The site on this target, the MAC-inhibitory protein of Cyprinoidei (carps and their relatives), posed a problem of mixed chemistry. Its strands exposed greasy side chains alongside charged groups and backbone polar atoms, and a binder covering the former risked stripping the latter of water.

Target sequence: MDLQISLFLLFILFTAGHSLSCYECLSLTGSCTQTSQCPTELTSCLNAEFNVYVAPVTVRGCTPSVCSSGSINLGFGRGSSLCCNTDLCNDQKLPDLSTNAPNGKTCYFCDGNTCSNTVSCSGSEDRCLKATVTVGGKSQVLKGCVSKSLCDATKLIPGVESASCCEGNLCNSNR

Starting binder, built on two helices: QKKKKEKLIKEFREQMEEKLKIAKEALKNSSGGGSKKSSANILYFALLIFISDMQDFYKKLKQ

A model of the two together, with the target as the first chain:
């Protein structure tokens, strides 16, 4: 067996056994240098950010293939996500949501216990969200604008007890 | 008032930084000893915690 055949077989084994690598971090500063090799069932990289006033919260990591790109506006803050499936792809700058044009949809949002405020949706945010979440034994309601794809992904997040998305303006009322 | 809002923002950042340390420790323990599957769940749950805290913080700023 000659050297050329051996090198070719090593190349195939290296590429065939290669798992996806992603940046992995939780950050309030946007700094994210740690990387991780994903388990074989996690076939996408996530880059997500949520912003209120002065600080984004950035999350990057391995995620299931059901990961979806989109945006969400909860009135008190806005966020977006991008998903990709090549090594270390999840370091791209997320879109500047302030440049998205209003799309004519209006949804309720909650500013604590009051859910009668309204927010204008923009870009691909074509649904109104109503979600009930439990964090630390405390139940809270989130309402706002969301892309359909993110709404579908939201239903799978641990801590989300219920989530529904509707198409009509202001459709995410208490009934 | 501007100084009251700046104080509230500073206190909120400190609270968020403390919770970030707890979440990073949970993530490290998952990577070092457990299944990598649980690290994705930890990341999503941490994001949900921060979103929940931001909602509460917004309410305080409006008062």
């Amino acid at each position: 067996m000659d050297l050329q055949i051996s090198l070719f077989l090593l190349f195939i084994l290296f590429t065939a056994g290669h798992s996806l690598s992603c940046y992995e971090c939780l950050s309030l500063t946007g700094s994210c240098t740690q990387t991780s090799q994903c388990p074989t069932e996690l076939t996408s990289c996530l880059n997500a950010e949520f912003n209120v006033y002065v600080a984004p919260v950035t999350v990057r990591g391995c995620t299931p293939s059901v990961c979806s790109s989109g945006s969400i506006n909860l009135g008190f803050g806005r966020g977006s996500s991008l998903c990709c499936n090549t090594d270390l792809c999840n370091d791209q700058k997320l879109p500047d949501l302030s440049t998205n044009a209003p799309n004519g949809k209006t949804c309720y949002f909650c500013d604590g216990n009051t859910c009668s405020n309204t927010v204008s949706c923009s870009g691909s945010e074509d649904r109104c969200l109503k979600a009930t979440v439990t964090v630390g034994g405390k139940s809270q309601v989130l309402k706002g604008c969301v892309s359909k794809s993110l709404c579908d992904a939201t239903k799978l997040i641990p801590g989300v007890e219920s989530a529904s998305c509707c198409e009509g303006n202001l459709c995410n009322s208490n009934r | 008032q501007k100084k009251k809002k700046e104080k509230l923002i500073k206190e909120f950042r400190e609270q968020m930084e403390e919770k970030l340390k707890i979440a990073k420790e949970a993530l490290k323990n998952s990577s070092g000893g457990g299944s990598k599957k649980s690290s994705a769940n930890i990341l999503y749950f941490a994001l949900l915690i921060f979103i929940s805290d931001m909602q509460d913080f917004y309410k305080k700023l409006k008062q």

Every structure here was computed, and every effect on binding is a prediction rather than a measurement. Replacements were always made in the binder, and each variant was compared with the incumbent, the best design up to that point.

## Variant 1: L48F, K59T

In the binder's second helix, Leu48 lay against target Val133, Val135 and Gly159, while Lys59 grazed the target's Asp111 loop. The variant showed reduced predicted binding. No reliable pose emerged, so any explanation is tentative, but an aromatic ring may have been too bulky at position 48.

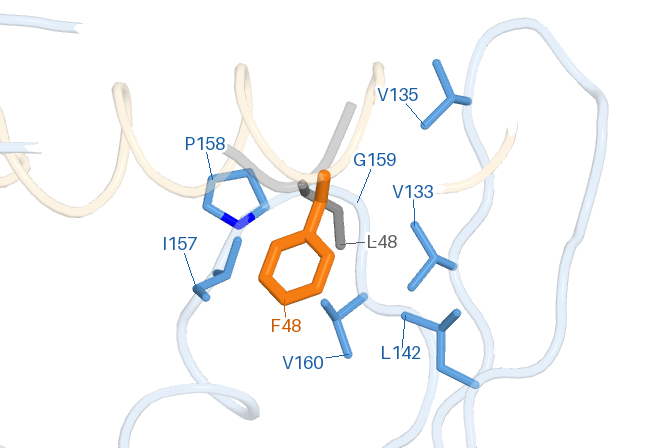
L48F near target Val133, Val135 and Gly159, with the old side chain gray, the new one orange and target residues blue. The close-ups each come from a single predicted structure, whose polar contacts are dashed; the text counts only contacts that most of the models share.

## Variant 2: F50V, F57M, Y58G, L61A

Binder Phe50 touched target Val57, Phe57 and Leu61 met target Tyr53, and Tyr58 rested on target Phe76, Phe109 and Asp111. With these replacements, the incumbent was predicted to remain by far the better binder. The variant could not be placed with confidence. Removing three aromatic rings probably cost too much nonpolar surface.

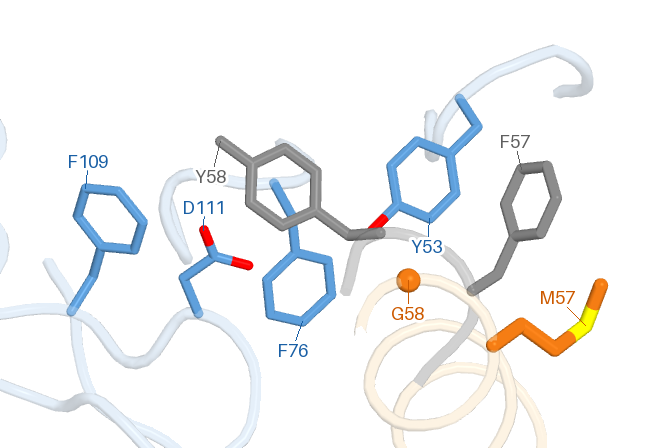
Y58G and F57M near target Tyr53, Phe76, Phe109 and Asp111.

## Variant 3: L47I, F50L

Binder Leu47 and Phe50 sat on target Val59 and Val57, respectively. This variant looked like a wash in the predictions. Ile47 kept its contact, Leu50 only brushed Val57, and the first helix gained contact with target Val54. These strand valines apparently accepted other sizeable hydrophobic partners.

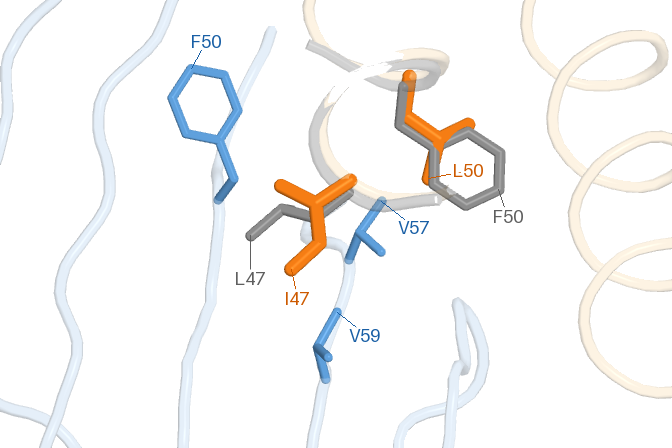
L47I and F50L near target Phe50, Val57 and Val59.

## Variant 4: S31G, Y58K

Binder Ser31 scarcely reached target Glu24, whereas Tyr58 covered target Phe76, Phe109 and Asp111. The variant showed greatly reduced predicted binding and had no dependable pose. Losing Tyr58 seemed the likelier cause: lysine could complement an aspartate, but offered the phenylalanines no ring.

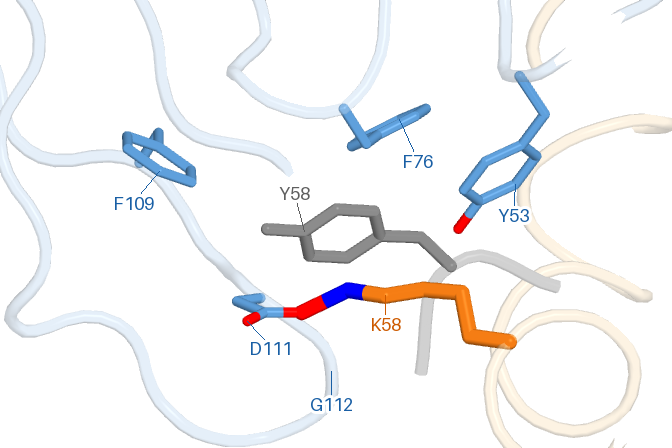
Y58K near target Phe76, Phe109 and Asp111.

## Variant 5: A40M, L43K

Early in the second helix, Ala40 skimmed target Leu42 and Cys62, and Leu43 contacted target Leu26 and Val59. With these changes, the incumbent was outperformed in predicted binding, and both were carried forward.

Met40 reached target Gly61 and Cys62. Lys43 still lay on target Val59, while forming a salt bridge with Glu24 and a hydrogen bond to the Arg60 backbone. Lysine's greasy stem and charged tip plausibly suited this mixed patch, although methionine may have shared the credit.

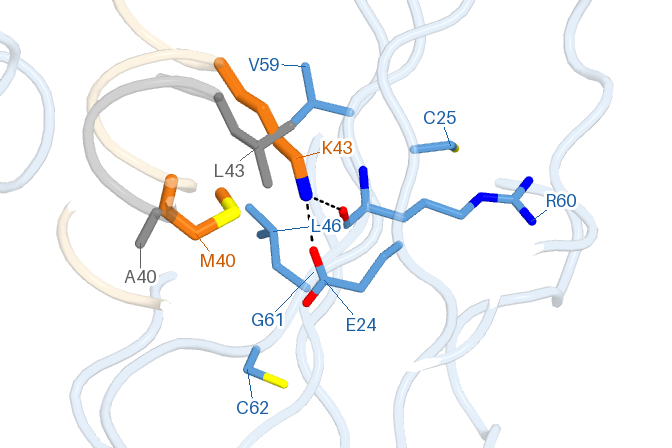
L43K and A40M near target Glu24, Val59, Arg60, Gly61 and Cys62.

## Variant 6: R13L, Y44L

Arg13, in the first helix, hydrogen-bonded to the backbone of target Val54, and Tyr44 leaned on target Leu46 and Ile157. The variant looked like a predicted improvement and became the incumbent. Leu13 now nestled against target Val54. Leu44 only grazed target Ile157 and Pro158, but binder Met40 picked up target Leu46, perhaps using space the tyrosine had vacated.

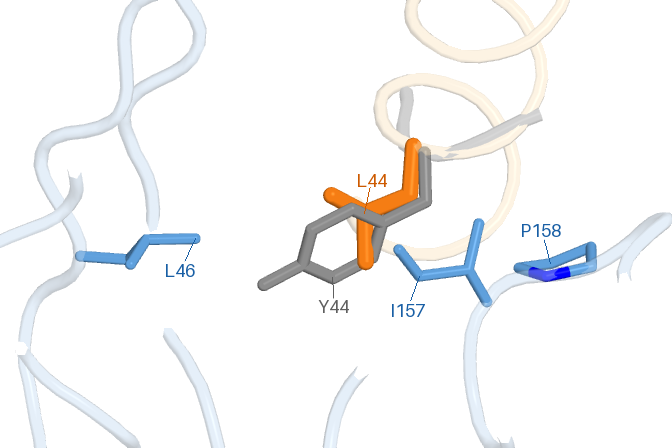
Y44L near target Leu46, Ile157 and Pro158.

## Variant 7: M16I, K37M, K43V, I49V

Binder Met16, Lys37 and Ile49 touched target Leu28, Leu42 and Val135, respectively, and Lys43 bridged to target Glu24. The variant showed weaker predicted binding. The nonpolar partners of those first three survived, but Val43 retained only target Val59. Its lost polar bonds were a likely cost, even though binder Lys36 took up a salt bridge with Glu24.

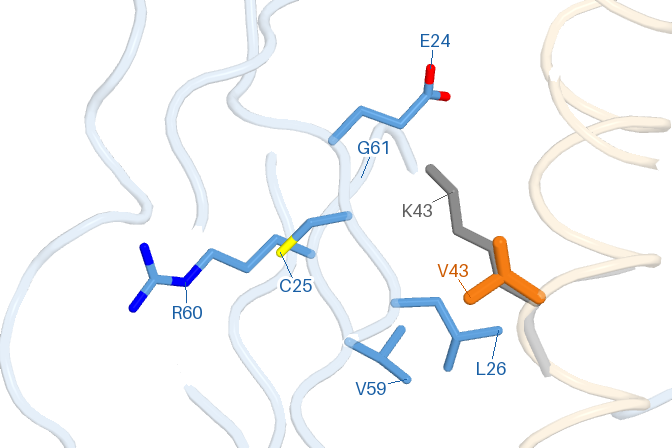
K43V near target Glu24, Val59 and Arg60.

## Variant 8: F50R, D56E

Binder Phe50 covered target Val57, while Asp56 paired with target Lys138 and Gln140. Against this variant, the incumbent was predicted to bind far better. No trustworthy pose was found. Since D56E preserved its charge, suspicion fell mainly on placing charged arginine against a hydrophobic strand.

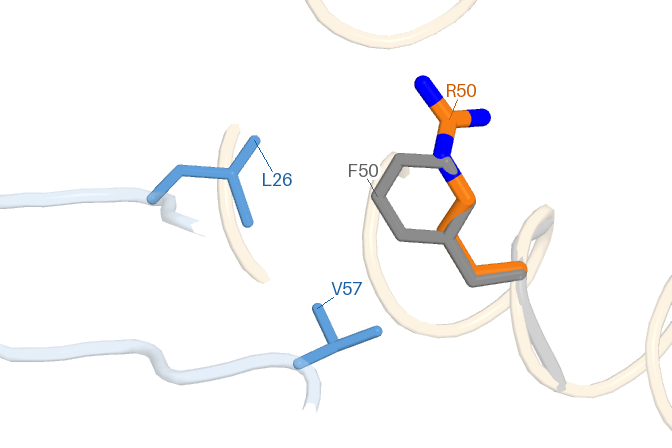
F50R near target Leu26 and Val57.

## Variant 9: L20M, Q55N

Binder Leu20 contacted target Leu26 and Leu28. Gln55 lay on target Phe76 and hydrogen-bonded to Gln140 and the backbones of Cys110 and Val141. The computed result looked like a draw. Met20 added target Ser27, while the shorter Asn55 kept Phe76 and bonded to the Gly112 backbone instead. The original hydrogen-bond network thus seemed replaceable.

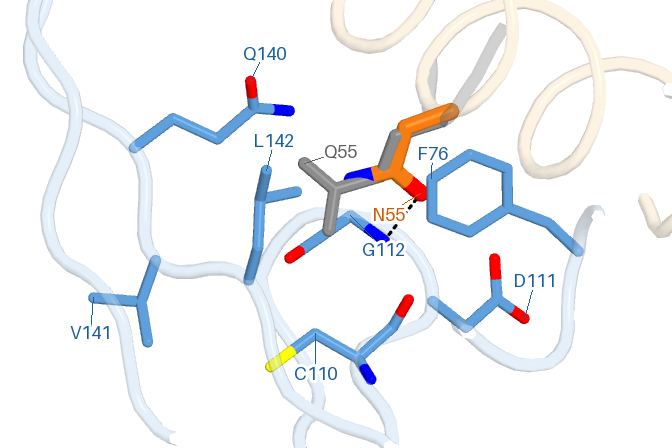
Q55N near target Phe76, Cys110, Gly112, Gln140 and Val141.

## Variant 10: A23S, F50Y

Binder Ala23 made glancing contact with target Leu26, and Phe50 rested on target Val57. The variant showed essentially unchanged predicted binding. Ser23 stayed marginal, while Tyr50 added target Phe50 and Val52 and a hydrogen bond to the Ala55 backbone. Contacts lost elsewhere may have offset these gains.

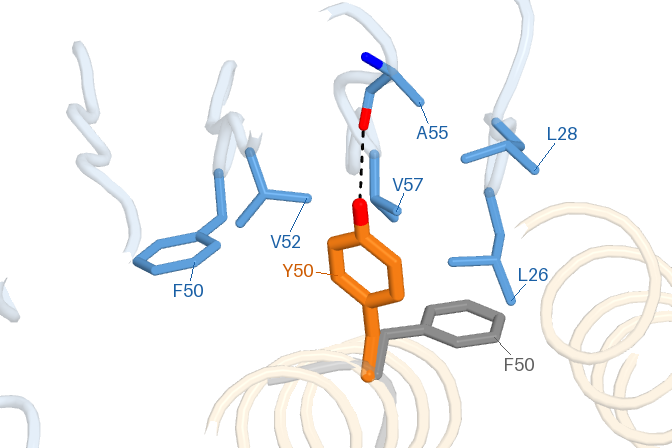
F50Y near target Phe50, Val52, Ala55 and Val57.

## Variant 11: L27I, K37L, K43Y, Q55R

Binder Leu27 and Lys37 touched target Leu26 and Leu42, Lys43 paired with target Glu24, and Gln55 bonded to the target's Cys110, Gln140 and Val141. Given these replacements, the incumbent remained much the better binder by prediction.

Ile27 lost steady contact, Leu37 loosened, and Tyr43 could form no salt bridge. Arg55 lost the Cys110 bond, and neighbouring Asp56 let go of target Lys138 and Gln140. The damage may have been cumulative.

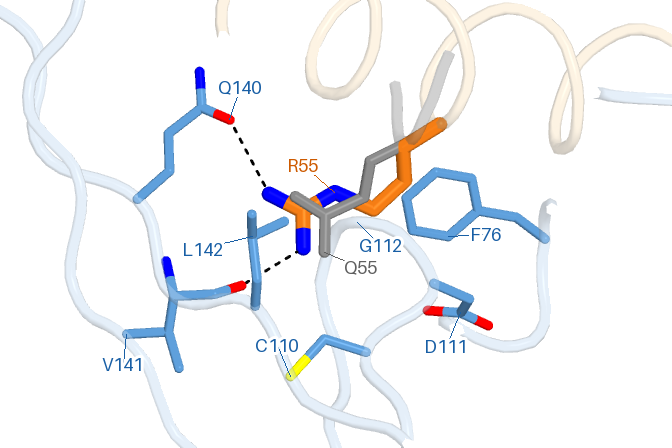
Q55R near target Phe76, Cys110, Asp111, Gln140 and Val141.

## Variant 12: S35D, L48T, S52K, M54G

Ser35, in the binder's loop, had no steady partner. Leu48 filled the patch around target Val133 and Gly159, Ser52 bonded to target Gln140, and Met54 touched target Phe50, Val52 and Phe76. The variant looked like a step forward in predicted binding, and all four replacements were kept.

Thr48 hydrogen-bonded to the backbone of target Pro158, and Lys52 stretched along target Val135 while bonding to Gln140. Asp35 remained free. Gly54 gave up most packing, but binder Phe12, Phe50 and Phe57 now reached target Val52. Smaller side chains may have allowed a closer fit, though no replacement was tested alone.

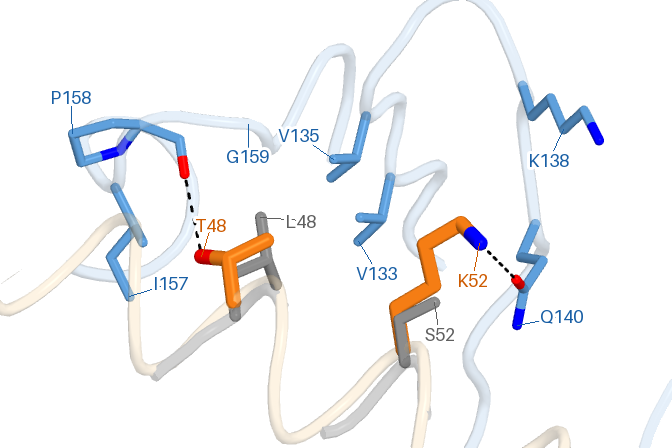
L48T and S52K near target Val133, Val135, Gln140 and Pro158.

## Variant 13: L13V, L20Q, L44Y, Y58R

Binder Leu13 touched target Ala55, Leu20 met target Leu26 and Leu28, Leu44 met target Pro158, and Tyr58 occupied the target's Phe76 and Phe109 patch. The variant showed sharply reduced predicted binding, without a credible pose. Polar Gln20 may have suited the leucines poorly, and this was also the third collapse to accompany removal of Tyr58.

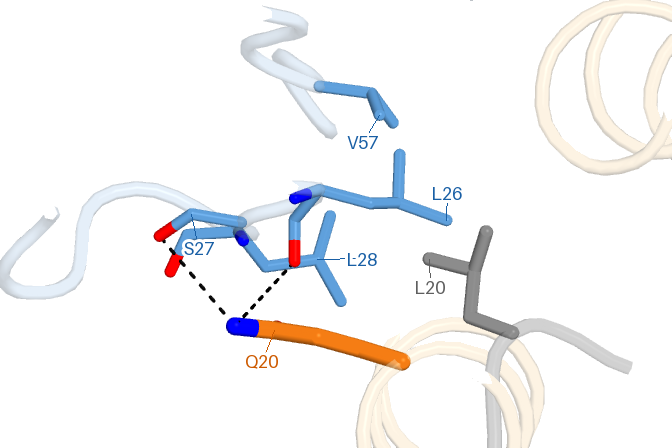
L20Q near target Leu26, Ser27, Leu28 and Val57.

## Variant 14: K37F, K52Q, F57W, K59W

Binder Lys37 and Lys59 lightly touched target Leu42 and the Asp111 loop. Lys52 engaged target Val135 and Gln140, and Phe57 lay on target Val52 and Tyr53. Here the incumbent was predicted to stay the better binder.

Phe37 and Trp59 packed more closely and Gln52 kept its partners, but Trp57 retained only a backbone hydrogen bond to target Tyr53. That lost packing may have mattered; otherwise the contacts explained little.

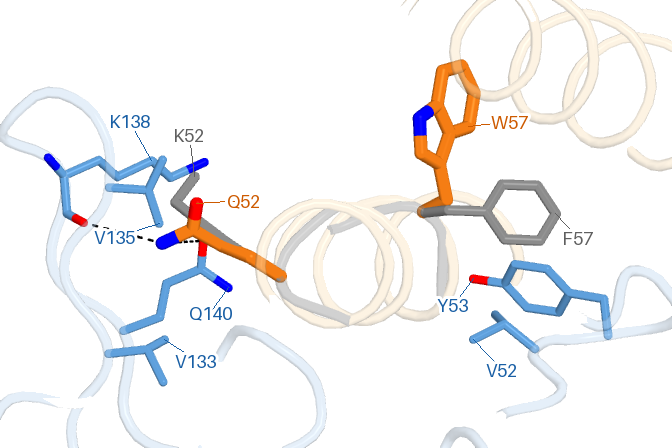
K52Q and F57W near target Val52, Tyr53, Val135 and Gln140.

## Variant 15: I9F, M16S, E17K, I49D

In the first helix, Ile9 had no stable contact, Met16 grazed target Leu28, and Glu17 rested on it. Binder Ile49 touched target Val135. The variant looked like an advance in the predictions and replaced the incumbent.

Phe9 spread across target Tyr53, Val54 and Ala55, while binder Phe57 and Leu61 released Tyr53. The other replaced positions kept their partners. The new aromatic contact was therefore the most visible explanation, though it was not isolated.

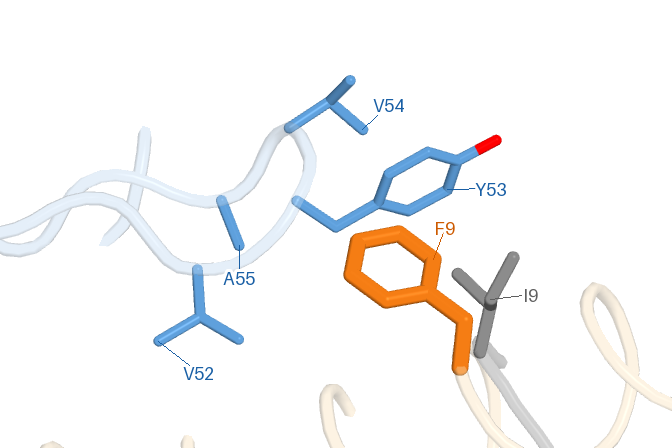
I9F near target Val52, Tyr53, Val54 and Ala55.

## Variant 16: L47W, T48Y

Binder Leu47 sat on target Val57 and Val59, and Thr48 touched target Val133 and Gly159 and bonded to the Pro158 backbone. The variant showed much weaker predicted binding. Trp47 reached target Ala48, Glu49 and Phe50, and Tyr48 kept the backbone bond, but binder Met40 lost target Leu46 and Val59. Two adjacent bulky rings probably disturbed the seating of the helix.

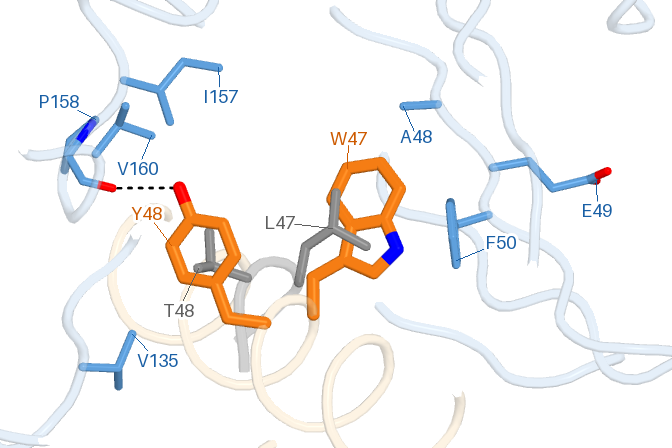
T48Y and L47W near target Ala48, Phe50, Val135 and Pro158.

## Variant 17: L20I, K43R, K52E, K59N

Binder Leu20 covered target Leu26 to Leu28, Lys43 paired with target Glu24, Lys52 engaged target Val135 and Gln140, and Lys59 touched target Gly112 and Asn113. With these changes, the incumbent was roughly matched in predicted binding.

Ile20 and Asn59 stayed on their patches, and Arg43 preserved the salt bridge. Glu52 kept both partners despite the reversed charge, suggesting that a positive charge was not essential there.

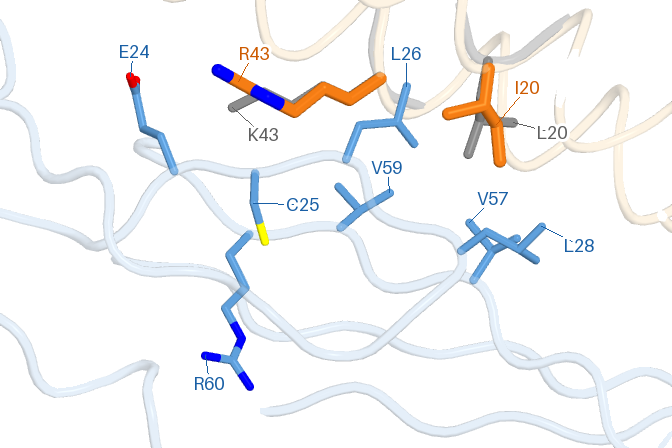
K43R and L20I near target Glu24, Leu26, Leu28 and Val59.

## Variant 18: K17R, L20M, A46L, T48A

Binder Lys17, Leu20 and Ala46 contacted the target's Leu26 to Leu28 stretch, and Thr48 bonded to the backbone of target Pro158. The predicted outcome looked about even. Met20 and Leu46 kept their partners, while Arg17 loosened. Ala48 lost the hydrogen bond, hinting that avoiding bulk mattered more there than the hydroxyl did.

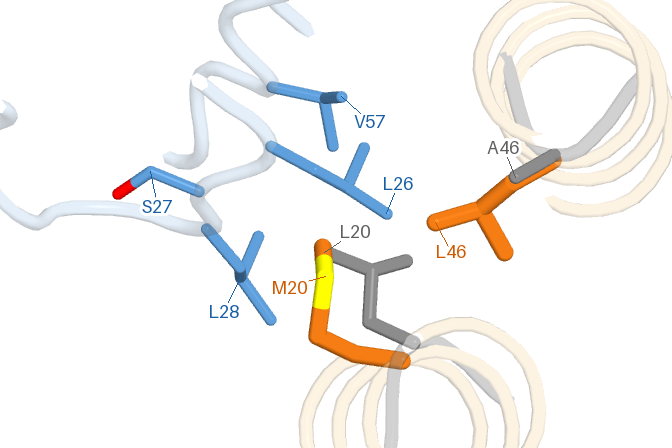
L20M and A46L near target Leu26, Ser27 and Leu28.

## The final design and what the target asked for

The best design was variant 15, which also carried the replacements of variants 5, 6 and 12. It was predicted to bind far better than the start, with a confidently modelled interface.

Final sequence: QKKKKEKLFKEFLEQSKEKLKIAKEALKNSSGGGDKKSSMNIKLFALTDFIKDGQDFYKKLKQ

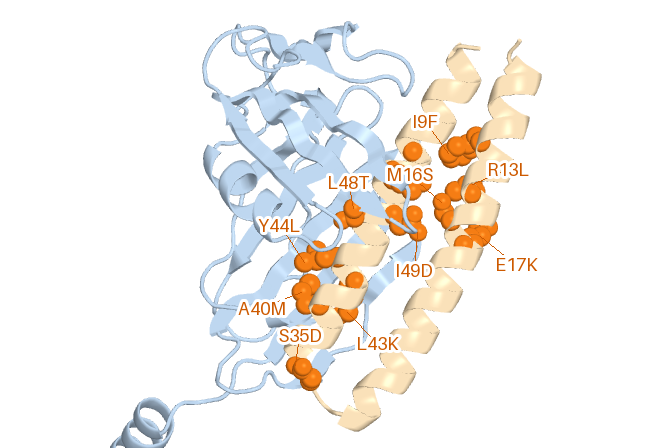
The whole final complex, with the target pale blue, the binder pale orange and side chains that differ from the start as orange spheres.

The predictions favored a second helix with a hydrophobic face: Met40, leucine or isoleucine at 47, and phenylalanine, tyrosine or leucine at 50, along the target strand bearing Val57 and Val59. They also favored keeping Tyr58 against target Phe76 and Phe109. From the first helix, the preferred design put Phe9 on target Tyr53 and an aliphatic residue at 20 on target Leu26 and Leu28.

Among polar contacts, the predictions favored lysine or arginine at binder position 43 to meet target Glu24, a long polar side chain at 52 beside target Val135 and Gln140, and an amide at 55. Positions 48 and 54 could be small.

They disfavored aromatic bulk at 47 and 48, arginine at 50, loss of the positive charge at 43, and removal of Tyr58. Since every variant combined replacements, these preferences remained inferences about individual positions.